Researcher: The target is an AAA family ATPase from Chloroflexota: MPGAVEPSHPRIAIVGPCGAGKSTLAAGLSARHFNAHQIAQEHSYVPNMWQVVSKPDILIYLDASFESCNQRKRLDWNLKDHAEQIHRLRHAREYCEIYILTDGLTPDEILTHAVQALEGLI

The starting binder is this nanobody: QVQLQESGGGLVQPGGSLRLSCAASGFPINPLAMSWVRQAPEKGLEWVSTIFNNPDPTYYKDSVKGRFTVSRDNAKNTLYLQMNSLKPEDAAQYYCARIIIVIEDLLRGLEILRGQGTQVTVSS

Where do they meet?

Modeller: The binder's CDR3 loop pairs backbone to backbone with target residues Glu97, Tyr99 and Leu101, along a strand edge. CDR1 lies against the target's helical Tyr95, and CDR2 reaches its Asp57, Ile58 and Leu121. Numbering is sequential along each chain, without an antibody scheme. All structures and binding effects here are computed, and none has been tested experimentally.

Researcher: What does Leu32Tyr + Ile99His do to the binder?

Modeller: It is predicted to weaken binding. Leu32 in CDR1 rests against target Tyr95, while Ile99 in CDR3 only grazes target Glu97. Both become more polar rings, which may fit poorly, but the mutant cannot be placed reliably and neither swap can be singled out.

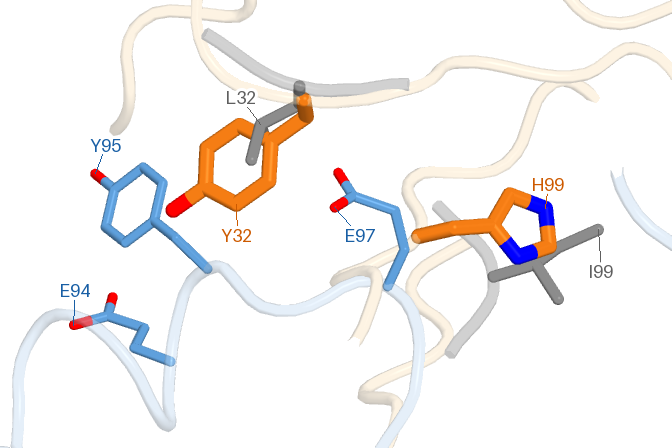
Leu32Tyr + Ile99His overlaid on the earlier pose, with old side chains gray, new ones orange and target Glu94, Tyr95 and Glu97 blue. The close-ups each come from a single predicted structure, whose polar contacts are dashed; the text goes by what most predictions agree on, which may be fewer bonds.

Researcher: What about Ile103Leu in CDR3?

Modeller: Predicted affinity decreases. Ile103 makes backbone hydrogen bonds to target Tyr99 and Leu101 and sits against target Ile100 and His113. Isoleucine branches next to the backbone, which favors strands, so leucine may support this pairing less well, though its contacts are uncertain.

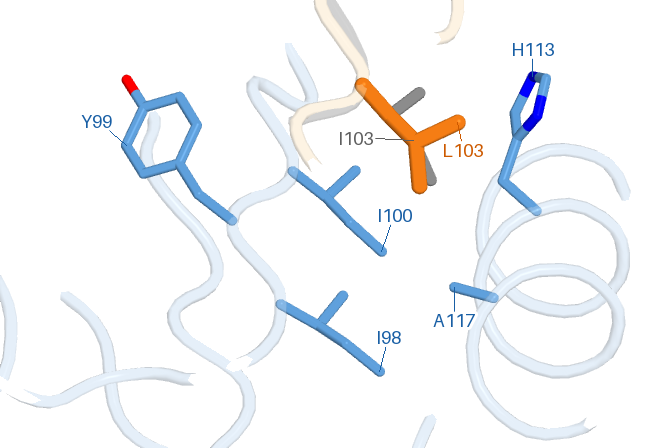
Ile103Leu beside target Tyr99, Ile100 and His113.

Researcher: And Asn54Phe + Ile101Thr?

Modeller: This mutant is predicted to impair binding. Asn54 in CDR2 merely brushes target Lys55 and Asp57, whereas Ile101 in CDR3 pairs with the strand and covers target Ala117 and Leu121. Polar threonine probably suits that hydrophobic patch less, but there is no dependable pose, and the phenylalanine could contribute.

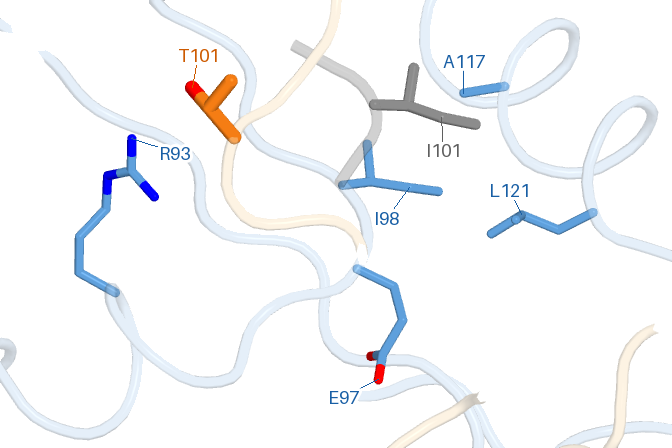
Ile101Thr overlaid on the earlier pose, near target Glu97, Ala117 and Leu121.

Researcher: How does Asn54Asp + Ile99Leu fare?

Modeller: Predicted binding is reduced. Both original residues make only marginal contact. Aspartate might be repelled by target Asp57, and leucine might reshape CDR3, but without a trustworthy structure these remain guesses.

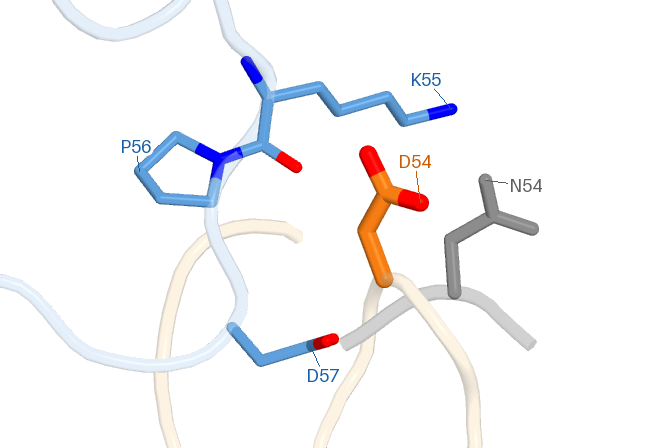
Asn54Asp overlaid on the earlier pose, near target Lys55, Pro56 and Asp57.

Researcher: What happens with Ile101Met?

Modeller: The swap is predicted to destabilize the complex, and the binder's placement becomes unclear. Methionine is hydrophobic but flexible, while the earlier threonine is branched but polar. The patch at target Ala117 and Leu121 may prefer isoleucine's combination of branching and hydrophobicity.

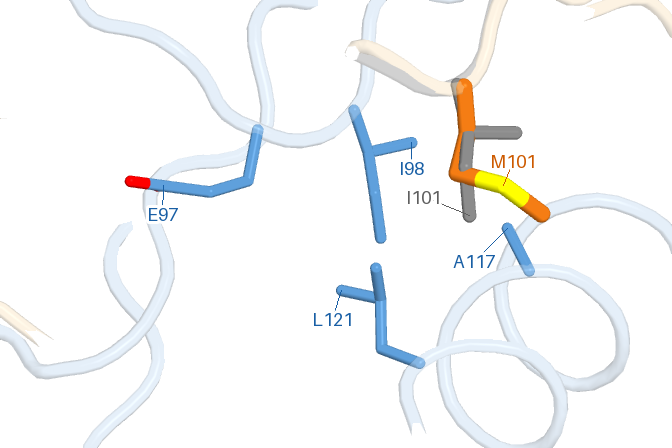
Ile101Met beside target Ile98, Ala117 and Leu121.

Researcher: And Phe52Tyr + Asn54Ile, both in CDR2?

Modeller: Together they are predicted to weaken binding, so the starting sequence remains the working design. Phe52 lies against target Asp57, Ile58 and Leu121, where an added hydroxyl could be costly to bury. Position 54 also loses its polar group, and no reliable pose distinguishes these explanations.

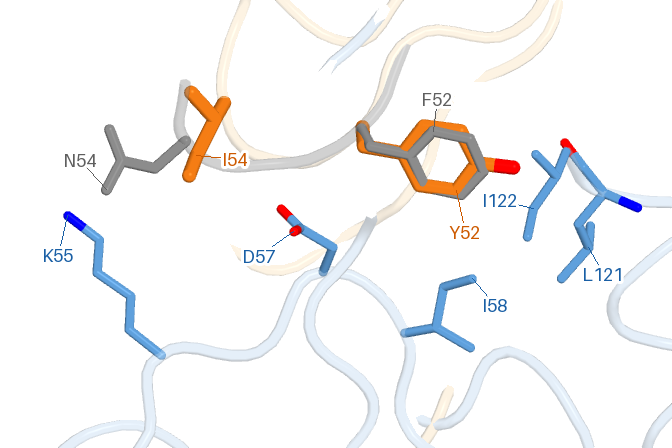
Phe52Tyr + Asn54Ile overlaid on the earlier pose, near target Lys55, Asp57, Ile58 and Leu121.

Researcher: What about Pro57Leu in CDR2?

Modeller: Predicted affinity increases greatly, and this becomes the working design. Proline hardly reaches target Ser8 and Asp57; leucine settles against both and against target Pro10, so its longer side chain plausibly fills space between these loops. Elsewhere, binder Asn53 gains a hydrogen bond to the target's Lys55 backbone, while binder Arg98 loses its salt bridge to target Glu97.

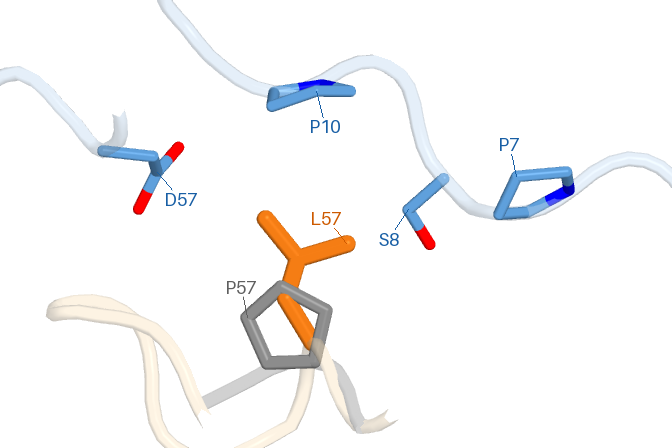
Pro57Leu beside target Ser8, Pro10 and Asp57.

Researcher: How does Pro31Val + Leu32Ala in CDR1 compare with that?

Modeller: It is predicted to strengthen binding substantially, and both swaps carry forward. In the working design Pro31 contacts target Gln51; valine reaches target Trp50 and Tyr95 as well, and Ala32 keeps the Tyr95 contact. Binder Phe27, Ile100 and Val102 also gain contact with target Tyr95, Cys96 and Tyr99, respectively. A slimmer, less constrained loop may seat better, though the credit belongs to the pair.

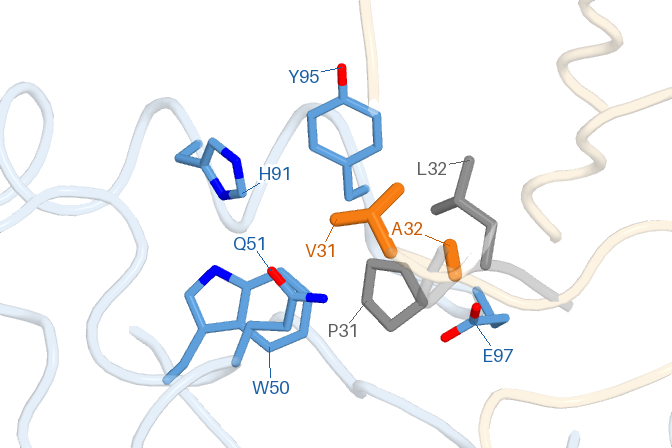
Pro31Val + Leu32Ala beside target Trp50, Gln51 and Tyr95.

Researcher: What does Arg98Ile in CDR3 do?

Modeller: Predicted binding is sharply reduced. Arg98 lies along target Tyr95 and donates a hydrogen bond to the target's Glu94 backbone. Isoleucine has neither the reach nor a side-chain donor, a likely explanation, although the mutant's arrangement is unresolved.

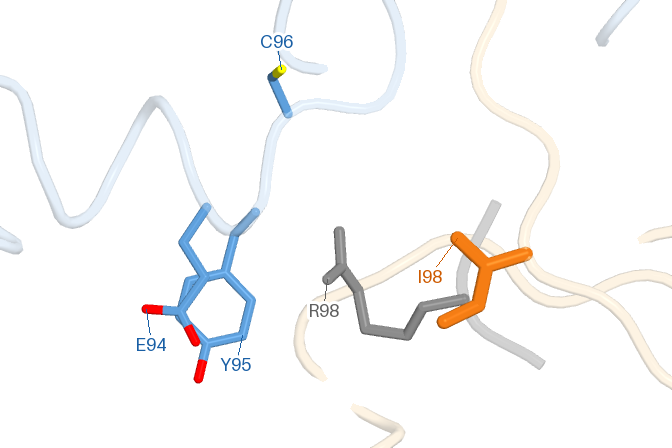
Arg98Ile beside target Glu94, Tyr95 and Cys96.

Researcher: And Phe52Lys?

Modeller: That is predicted to impair binding severely. The CDR2 ring touches target Asp57 and Ile58, and with lysine no convincing pose emerges. Despite the nearby aspartate, covering the isoleucine seems to matter more than supplying a positive charge.

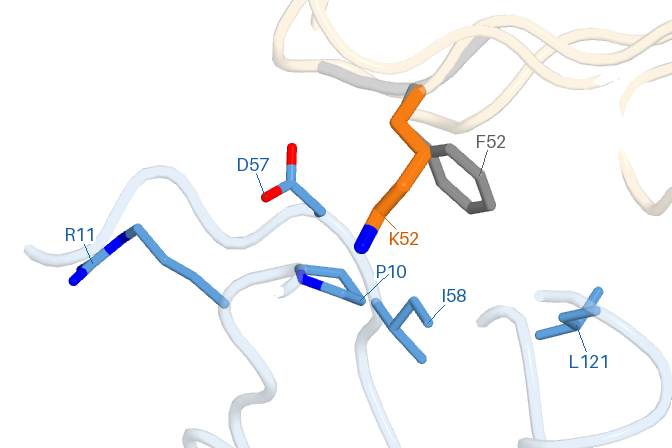
Phe52Lys overlaid on the earlier pose, near target Arg11, Asp57 and Ile58.

Researcher: What about Phe52Trp + Arg108Leu?

Modeller: Predicted affinity decreases steeply. Tryptophan keeps target Ile58 but trades Asp57 for Leu121. In CDR3, Arg108 skims target Gln116, Ala117 and Gly120, and leucine skims only Gln116. The binder shifts, separating its Val31 from target Trp50 and its Ala32 from target Tyr95, and breaking its Asn53 hydrogen bond. The larger ring may drive this movement, but its effect is not isolated.

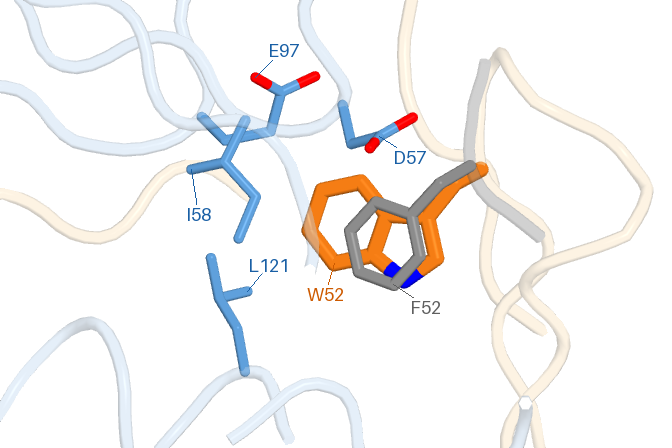
Phe52Trp beside target Asp57, Ile58 and Leu121.

Researcher: How does Val31Met + Ile103Leu fare?

Modeller: The pair is predicted to destabilize the complex markedly. Methionine keeps target Gln51 and Tyr95 but exchanges Trp50 for His91. Leu103 retains isoleucine's backbone bonds and neighbors, so the contacts explain little of the loss. Ile103Leu is also unfavorable alone in the starting design, which suggests it contributes.

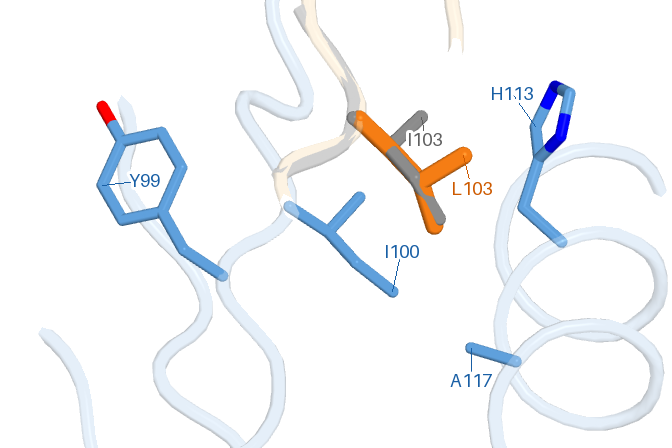
Ile103Leu beside target Tyr99, Ile100, His113 and Ala117.

Researcher: And Phe52Tyr + Arg98Lys?

Modeller: This mutant is predicted to weaken binding greatly. The binder sits differently, with residue 52 leaving target Asp57 and Ile58 for Ala117 and Gly120. Lys98 loses arginine's hold on target Glu94 and Tyr95 and only brushes Cys96 and Glu97. Keeping a ring and a positive charge is apparently not enough.

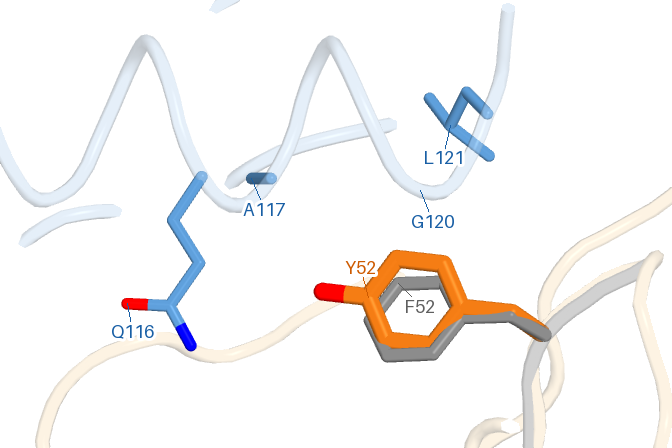
Phe52Tyr, with the old binder overlaid on the new pose, near target Ala117, Gly120 and Leu121.

Researcher: What happens with Ala33Leu + Val102Tyr?

Modeller: Predicted binding is much reduced. In CDR1, residue 33 still touches target Glu97 but loses its backbone hydrogen bond to it; in CDR3, residue 102 stays against target Tyr99. Binder Arg98 gains a bond to the target's Tyr95 backbone, but binder Ala32, Ile100 and Glu111 lose target Tyr95, Cys96 and Arg93, respectively. Added bulk at either position may loosen the fit.

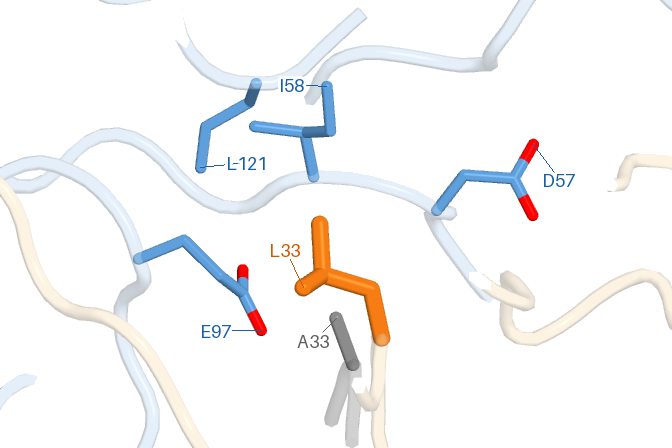
Ala33Leu beside target Asp57, Ile58 and Glu97.

Researcher: What about Asn53Arg + Leu106Gly?

Modeller: This is predicted to improve binding, and both swaps are kept. In CDR2, Asn53's bond to target Lys55 gives way to an arginine that lies against target Trp50, hydrogen-bonds to the backbones of Pro56, Asp57 and Tyr95, and forms a salt bridge with Glu97. In CDR3, Leu106 scarcely touches target Leu105 and His113, and glycine grazes only His113.

Binder Arg98 gains a salt bridge to target Glu94, and binder Ile100 meets target Ile98. Meanwhile, binder Val31 loses target Trp50 and Gln51, and binder Phe52 loses target Asp57. The new arginine's network probably explains the gain, though the glycine may share in it.

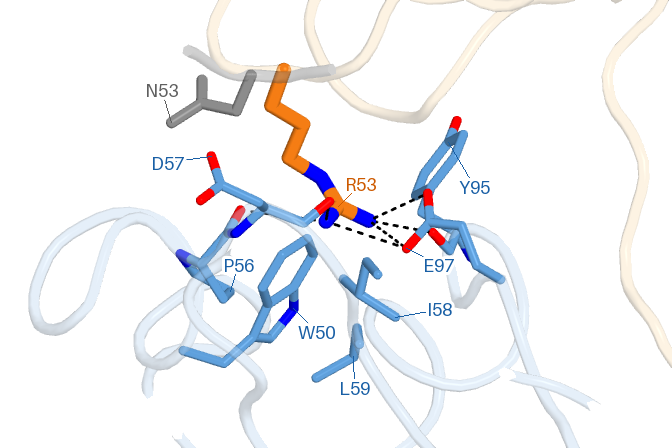
Asn53Arg beside target Trp50, Pro56, Asp57, Tyr95 and Glu97.

Researcher: Which design ranks highest overall?

Modeller: The one carrying Pro31Val + Leu32Ala + Asn53Arg + Pro57Leu + Leu106Gly. Its interface is confidently modelled, and predicted binding is greatly improved over the start: QVQLQESGGGLVQPGGSLRLSCAASGFPINVAAMSWVRQAPEKGLEWVSTIFRNPDLTYYKDSVKGRFTVSRDNAKNTLYLQMNSLKPEDAAQYYCARIIIVIEDGLRGLEILRGQGTQVTVSS

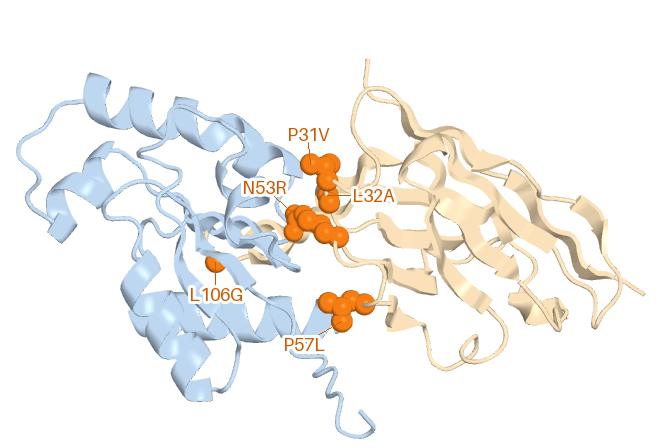
The final complex, with the target pale blue, the binder pale orange and side chains that differ from the start as orange spheres.

Researcher: So what does this target want from a binder?

Modeller: The predictions favor a CDR3 paired with the target's strand edge through branched, hydrophobic isoleucines at 101 and 103. Around target Tyr95, they favor binder Phe27 and a compact Val31, Ala32 and Ala33. In CDR2, they favor phenylalanine at 52 against target Ile58 and leucine at 57 against target Pro10. Arginines at binder positions 53 and 98 supply reach and charge for target Glu97 and Glu94, while binder Glu111 pairs with target Arg93.

On the binder, single swaps argue against lysine at 52, isoleucine at 98, methionine at 101 and leucine at 103. Larger rings at 52, lysine at 98, threonine at 101, replacements at 54 and 99, and bulky residues at 31 to 33 or 102 also look unfavorable, though that evidence comes only from paired swaps.